A tryptophan, set in a helix and offering both a broad aromatic face and a hydrogen-bond donor, was the most distinctive residue of this site. It belonged to a sigma-70 family RNA polymerase sigma factor from Cytobacillus oceanisediminis, possibly represented here by just one domain. Nothing was measured in a lab: every structure and outcome below was computed.

Target sequence: MESFEQVAAQYEPMIHQIIRSLSIYKNQEEYFQIALIRLWEAWNLFDHTQGKFLTFAYTIVKQKLIDELRKTRMQKNSTCHPE

Starting antibody Fv: VH: EVQLQESGPSLVKPSQTLSLTCSVTGDSVTSNLWSWIRKFPGNKLEYMGYITFSGTIYYHPSLKSRISITRDTSKNQYYLQLNSVTTEDTATYYCASMAGAVWGAGTTVTVSS VL: DIVLTQSPATLSVTPGDSVSLSCRASQSVNNILHWYQQKSHESPRLLIKYASTLSSGIPSRFSGSGSGTDFTLSINSVETEDFGMYFCQQGNDLPYTFGGGTKLEIK

Backbone model:
């Protein structure tokens, strides 16, 4: 069973690529820690016999960081036009 | 393989501090995310907080002023302290791995004078 | 906080029946929705992870489906050992939250 340190080191380049792709220039360490937590949750629950962890992890980490960006960017404007 | 066991008092008086210990076997307390979850009478579950592999901590906002989660790597344990308890803190307290794959047996704590 | 609403609150069935339990989220939790079973005097047990993936050691009569806000736990041919509480839990946004539970009981 791989330790957290081994898993974090293995997938750190993926996390950095996601951060760059989302143009996250401020508070990068905060976003990196958020990504690490999501990655570790996935690692512990993923059935490693059922597919490639990289594809699964990329999707859920990227989605998490997108959601965090939306919360931060929308704090100036909390109003939407309801239908 | 991984086992969690809660220990601590079953009865605490209002205004006192509730202190619980989770003993971890089969894994290192620094190798995972470890959480505290409680179940109120009436089957309501609340995720109280966690401590990460690096020692970073999350607390539920409603508890943030009263809760402390810490660890002792030499004893392979992590801890819950909940200050200024009231009868509303009466619950069964569980330690769990963060993903909820492993839970302790639970310890029921009654807050009563 | 994301509210998870489980229905029905109680489901009375005879062993052999097939049942579905609902969990509805107040906003999208993507697929990060897990199901737990808790029998009397026991700790919760993880049944389904990420909406549809069966946890190790869980019988195949359990299955999960859904994404976003609407999720379902299905039990095909309920066995006597299946009676107890069922909780959904979202792990998408902090604070992580649980549904109020569905009690599965013998008719």

Residues were numbered sequentially along each chain, without an antibody numbering scheme. Binder residues are marked heavy or light, and unmarked residues belong to the target. Each mutant was built from and compared with the template, the best design up to that point.

At the start, the heavy chain covered the tryptophan, Trp40, along with Phe4 and Ile37. Leu45 lay against heavy Ala99, light Lys49 and light Tyr50. CDR-L3 supplied polar contacts to Arg38, Glu41, Lys64 and Lys71.

## Mutant 1: an asparagine on each chain and a tyrosine

The interface after heavy p.Asn32Tyr/p.Tyr50Leu and light p.Asn92Tyr was predicted to be far less stable. In the template, heavy Asn32 hydrogen-bonded to Trp40, heavy Tyr50 rested against Ile37, and light Asn92 made backbone hydrogen bonds with Arg38 and Lys64. Large rings may have crowded the asparagine sites, but the mutant could not be placed reliably, and no single change could be blamed.

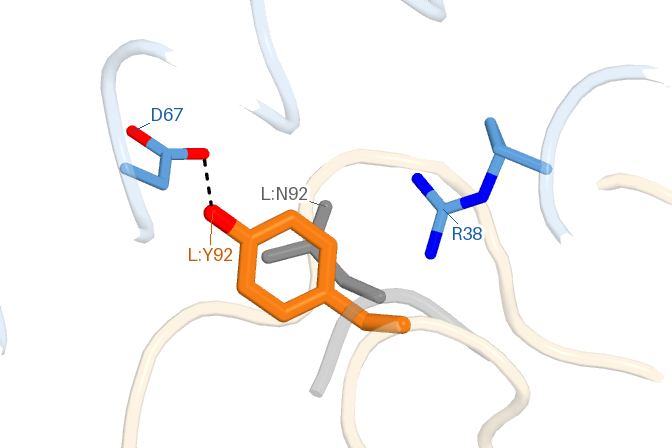
Light p.Asn92Tyr near Arg38 and Asp67, with the old side chain gray, the new one orange and target residues blue. Dashes in these pictures mark polar contacts in a single prediction; a bond that most other predictions lack is treated as absent in the text.

## Mutant 2: two glycines and an aspartate

The short version for heavy p.Ala99Gly and light p.Tyr50Asp/p.Asp93Gly: predicted binding was much worse. These changes removed the heavy Ala99 methyl beside Leu45, the light Tyr50 ring against Leu45 and Phe56, and the light Asp93 carboxylate paired with Lys71. The new pose was uncertain, although a charge on that nonpolar patch was plausibly costly. The template stayed.

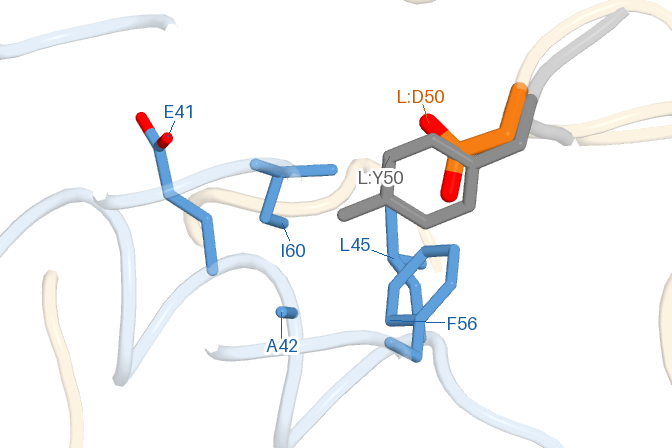
Light p.Tyr50Asp, laid onto the earlier design's pose, with Glu41, Ala42, Leu45, Phe56 and Ile60.

## Mutant 3: heavy position 101

With heavy p.Ala101Leu, binding to the target rose, per the model. The CDR-H3 alanine had only grazed Leu45, and the leucine brushed both Leu45 and Asn44. A longer nonpolar side chain may have covered the edge of the patch better, though such faint contacts explained little. This mutant became the template.

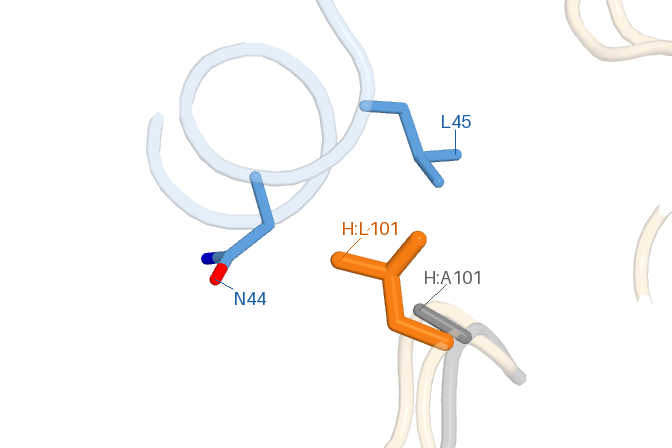
Heavy p.Ala101Leu beside Asn44 and Leu45.

## Mutant 4: two phenylalanines and a lysine

The interface after heavy p.Leu33Phe and light p.Lys49Phe/p.Thr53Lys was modelled as far less stable. Heavy Phe33 kept the leucine's contacts with Ile37 and Trp40, and light position 53 traded a faint touch on Asp47 for contact with Phe56. Light Phe49 still met Leu45 but could not make the lysine's hydrogen bond to its backbone. That loss was one possible cause among several, and none of the changes was kept.

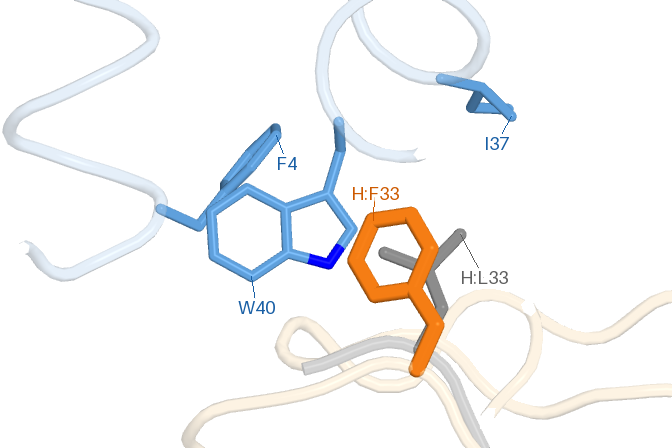
Heavy p.Leu33Phe with Phe4, Ile37 and Trp40.

## Mutant 5: CDR-H2 and CDR-L3

The short version for heavy p.Phe53Leu and light p.Asp93Glu/p.Tyr96Trp: binding was expected to be much worse. Heavy Phe53 had lain against Phe4, light Asp93 near the like-charged Asp67, and light Tyr96 had hydrogen-bonded to Glu41. Tryptophan is bulkier than tyrosine and lacks its hydroxyl, so it may have disrupted that bond. With no dependable pose for the mutant, this remained a guess.

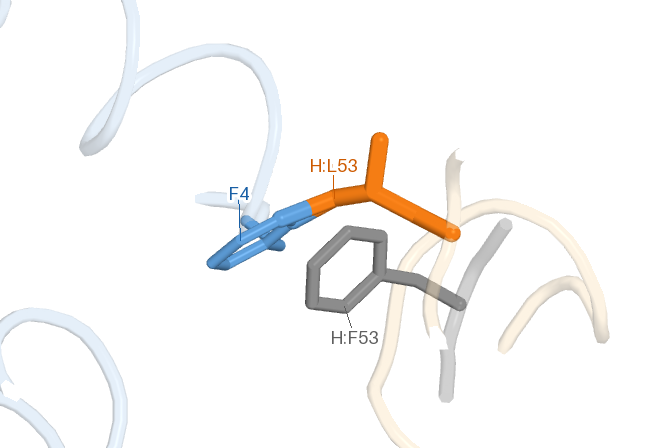
Heavy p.Phe53Leu next to Phe4.

## Mutant 6: isoleucine in CDR-L2

When light p.Tyr50Ile was tried, predicted binding dropped sharply. The tyrosine had spanned Leu45, Phe56 and Ile60, whereas isoleucine reached only Leu45. New contacts from heavy Tyr50 and heavy Thr52 to Ile37 did not compensate. Being hydrophobic was apparently not enough here, and the reach and flat shape of the ring probably mattered.

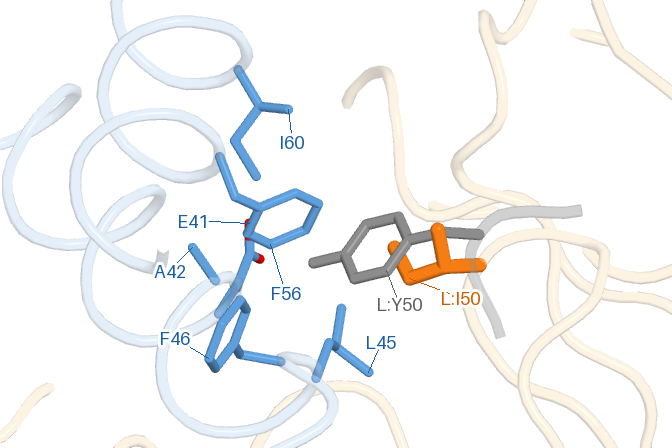
Light p.Tyr50Ile among Glu41, Ala42, Leu45, Phe46, Phe56 and Ile60.

## Mutant 7: CDR-H3 and a light-chain pair

After heavy p.Met98Arg and light p.Lys49Trp/p.Tyr50Met, the modelled interface was far less stable. Heavy Met98 had leaned on Glu41, which an arginine could in principle pair with, but no trustworthy pose emerged to show this. The light changes replaced both the lysine bonded to the Leu45 backbone and the ring beside Phe56. Any of these could have been responsible.

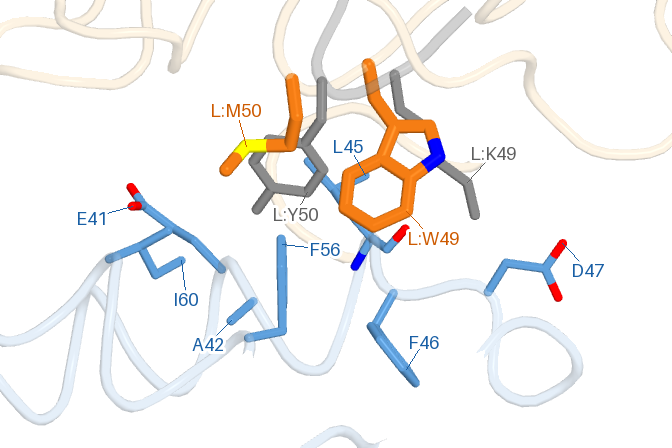
Light p.Lys49Trp/p.Tyr50Met with Glu41, Ala42, Leu45, Phe46, Asp47, Phe56 and Ile60.

## Mutant 8: bulk moved along the heavy chain

The short version for heavy p.Leu33Gly/p.Thr56Ile/p.Leu101Ala: predicted binding was about the same. Heavy Gly33 gave up Ile37 and only skimmed Trp40, and heavy Ala101 lost the leucine's touch on Asn44. Meanwhile, heavy Ile56 reached Gln33, where threonine had made no lasting contact, and heavy Thr52 met Ile37. Gains and losses may have cancelled, and the template was retained.

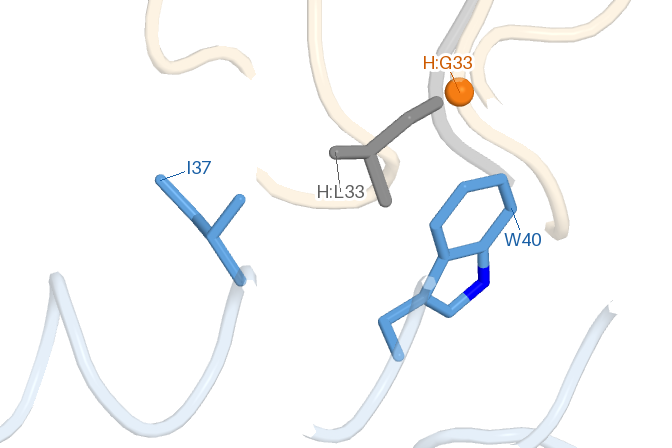
Heavy p.Leu33Gly near Ile37 and Trp40.

## Mutant 9: one change in each of three loops

With heavy p.Asn32Gln/p.Phe53Tyr and light p.Asn30Leu, binding dropped, per the model. Heavy Tyr53 and light Leu30 kept the existing contacts with Phe4 and Gln63, respectively. Heavy Gln32 still lay against Trp40 but lost the hydrogen bond, perhaps because the extra methylene displaced its amide. CDR-L3 also shifted: the backbone bond from light Gly91 to Arg38 disappeared, light Asn92 gained a bond to Arg38, and light Asp93 paired with Lys64 while nearing Glu68. The effects could not be separated.

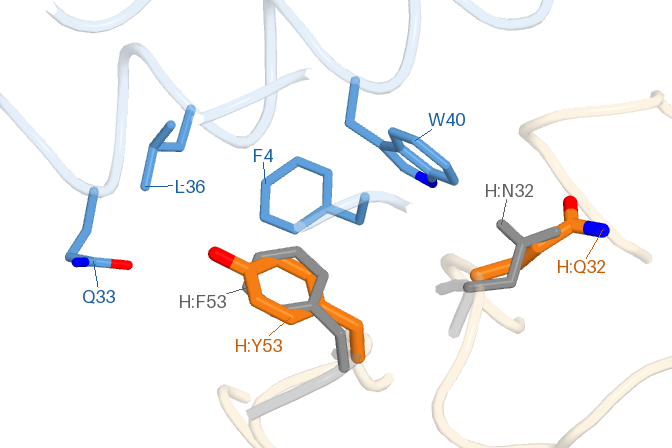
Heavy p.Asn32Gln/p.Phe53Tyr with Phe4, Gln33, Leu36 and Trp40.

## Mutant 10: a light framework position

The interface after light p.Lys49Tyr was predicted to be much less stable. Like the lysine, tyrosine lay against Leu45 and hydrogen-bonded to its backbone, so the contacts did not explain the result. Every aromatic tried here appeared in a much poorer design, suggesting that lysine's flexibility or positive charge mattered.

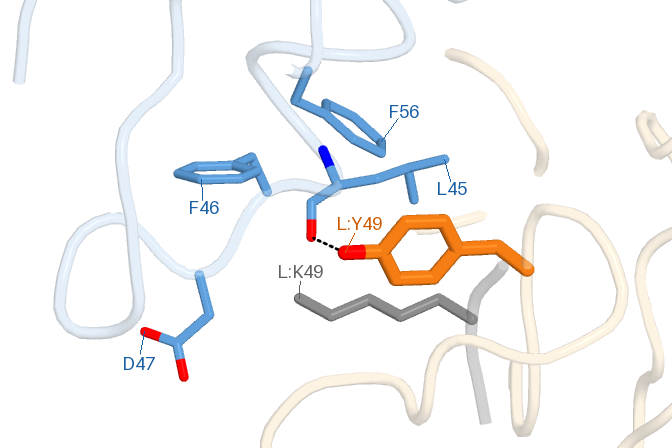
Light p.Lys49Tyr with Leu45, Phe46, Asp47 and Phe56.

## Mutant 11: tryptophan in CDR-L2

The short version for light p.Tyr50Trp: computed binding was far worse. Tryptophan kept Leu45, Phe56 and Ile60 and added Ala42, but heavy Ala99 came away from Leu45. Elsewhere, heavy Tyr50 met Ile37, and light Asp93 approached both Lys64 and Glu68. Since the smaller isoleucine had also fared badly, the site seemed to fit tyrosine's particular size and shape. More contact did not ensure a better design.

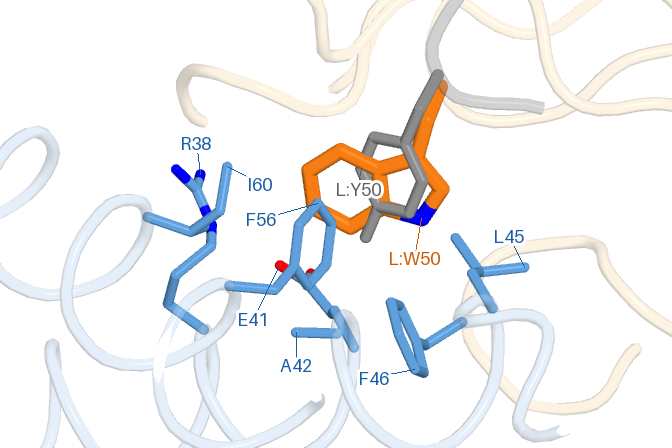
Light p.Tyr50Trp among Arg38, Glu41, Ala42, Leu45, Phe46, Phe56 and Ile60.

## Mutant 12: tyrosine in CDR-L1

When light p.Asn30Tyr was tried, predicted binding rose. Asparagine had touched only Gln63, while tyrosine lay along Gln63 and Asp67 and hydrogen-bonded to Asp67. Its ring probably provided the length needed to bring a donor to the carboxylate. Heavy Tyr50 also met Ile37, and light Asp93 formed a salt bridge with Lys64, albeit near the like-charged Glu68. This became the template.

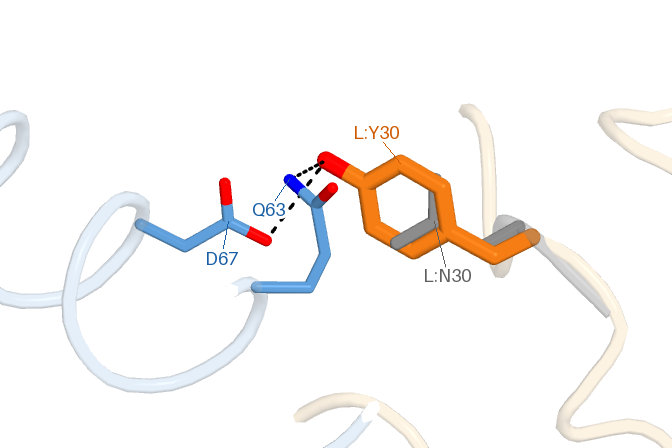
Light p.Asn30Tyr beside Gln63 and Asp67.

## Mutant 13: branched side chains on the heavy chain

The interface after heavy p.Leu33Ile/p.Phe53Val/p.Ala99Val was plausibly more stable, going by the prediction. Heavy Ile33 settled against Trp40, which leucine had only grazed in this template. Heavy Val53 kept Phe4 but gave up Glu5, and heavy Val99 brushed Glu41 and Leu45, where alanine no longer made regular contact. Light Thr53 also came to rest on Asp47. Compact, beta-branched side chains may have fitted more snugly, but the credit belonged to the set, which entered the template together.

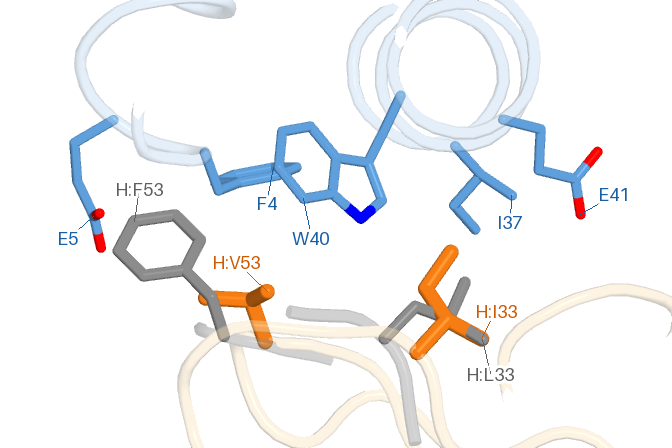
Heavy p.Leu33Ile/p.Phe53Val with Phe4, Glu5, Ile37, Trp40 and Glu41.

## Mutant 14: threonine in CDR-H2

The short version for heavy p.Tyr50Thr: predicted binding was much weaker. The tyrosine had covered Ile37, and threonine made no consistent contact with the target. Heavy Tyr58 met Ile37 instead, while light Thr53 lost Asp47. Removing the ring probably left a gap that its neighbours could not adequately fill.

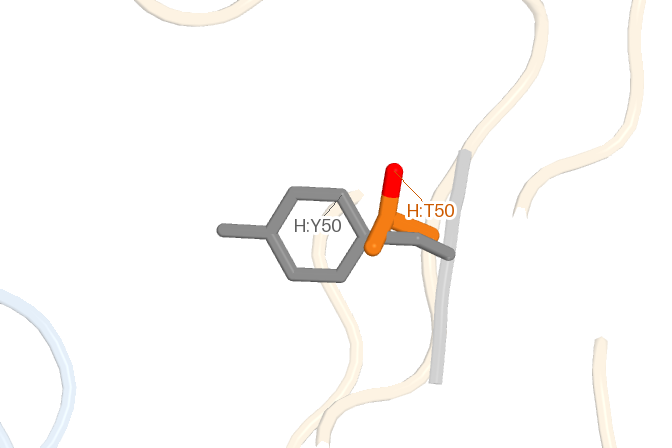
Heavy p.Tyr50Thr, with the old binder laid onto the new pose and no target residue close enough to draw.

## Mutant 15: light position 53

With light p.Thr53Ser, binding held about steady, per the model. Threonine had rested against Asp47, and serine, a methyl group smaller, only skimmed it. That contact with a target loop therefore seemed to contribute little. The template kept its threonine.

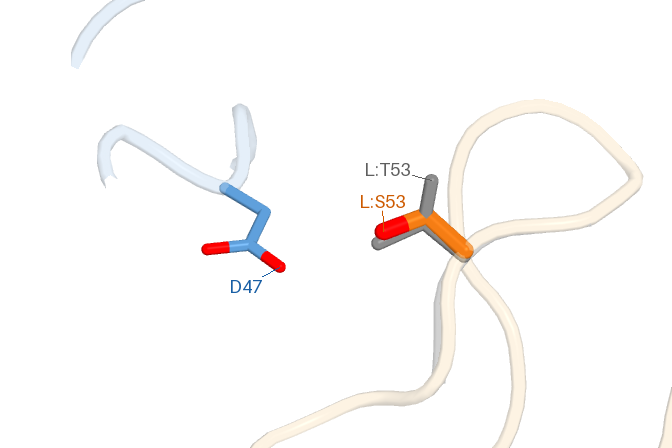
Light p.Thr53Ser next to Asp47.

## Mutant 16: threonine in CDR-L1

The interface after light p.Tyr30Thr was computed to be far less stable. Threonine lost Asp67, hydrogen bond included, and only just reached Gln63. Light Ile32 gained Arg38, but heavy Met98 left Glu41 and light Thr53 left Asp47. Asparagine, leucine and threonine had all fallen short of Asp67, supporting the inference that this position needed both length and a donor.

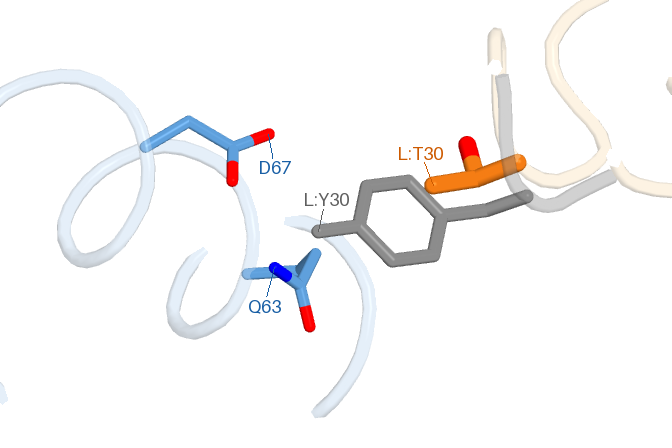
Light p.Tyr30Thr with Gln63 and Asp67.

## Mutant 17: two alanines and a glutamate

The short version for heavy p.Ile57Ala/p.Leu101Ala and light p.Asp93Glu: binding was predicted to be worse. Heavy position 57 stayed clear of the target, while heavy Ala101 lost the leucine's contact with Leu45. Light Glu93 only grazed Lys64 and Lys71, with which aspartate had formed salt bridges. Several other heavy-chain contacts rearranged, including those around Ile37. The lost packing and ion pairs were both plausible causes, and the template stood.

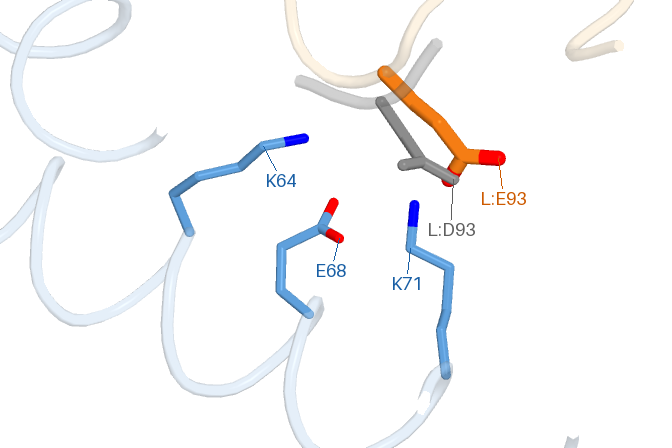
Light p.Asp93Glu with Lys64, Glu68 and Lys71.

## What the target wanted

The best design overall was mutant 13, carrying heavy p.Leu33Ile/p.Phe53Val/p.Ala99Val/p.Ala101Leu and light p.Asn30Tyr. It was predicted to bind far better than the starting Fv, with a confidently modelled interface.

Final sequence: VH: EVQLQESGPSLVKPSQTLSLTCSVTGDSVTSNIWSWIRKFPGNKLEYMGYITVSGTIYYHPSLKSRISITRDTSKNQYYLQLNSVTTEDTATYYCASMVGLVWGAGTTVTVSS VL: DIVLTQSPATLSVTPGDSVSLSCRASQSVYNILHWYQQKSHESPRLLIKYASTLSSGIPSRFSGSGSGTDFTLSINSVETEDFGMYFCQQGNDLPYTFGGGTKLEIK

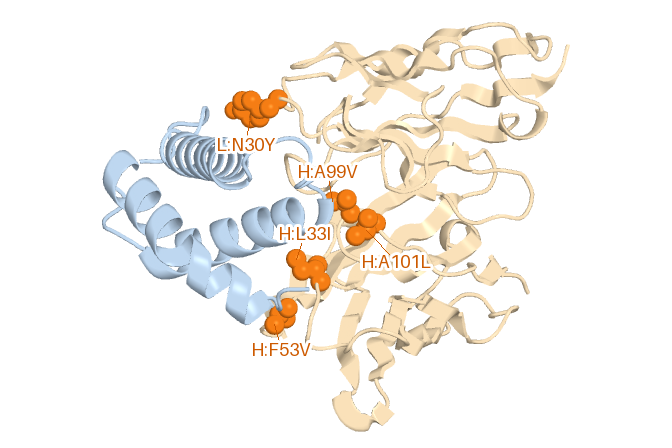
The whole final complex, with the target pale blue, the binder pale orange and side chains that differ from the start shown as orange spheres.

The predictions favored tyrosine at three positions, each tested alone: light 50 against Leu45 and Phe56, heavy 50 against Ile37, and light 30 reaching past Gln63 to bond with Asp67. They also favored light Lys49 at the Leu45 backbone and heavy Leu101 beside Leu45. As a group, branched aliphatic residues suited heavy positions 33, 53 and 99, near Trp40, Phe4 and Leu45.

The best design also kept heavy Asn32 bonded to Trp40, light Tyr96 bonded to Glu41, light Asp93 paired with Lys64 and Lys71, and the backbone bonds from CDR-L3 to Arg38. Those side chains were only ever changed in combination, so the case for preserving them was less direct. Light position 53 accepted serine about as well as threonine.

The predictions argued against shortening any of the three key tyrosines, enlarging light Tyr50, or placing an aromatic ring at light position 49.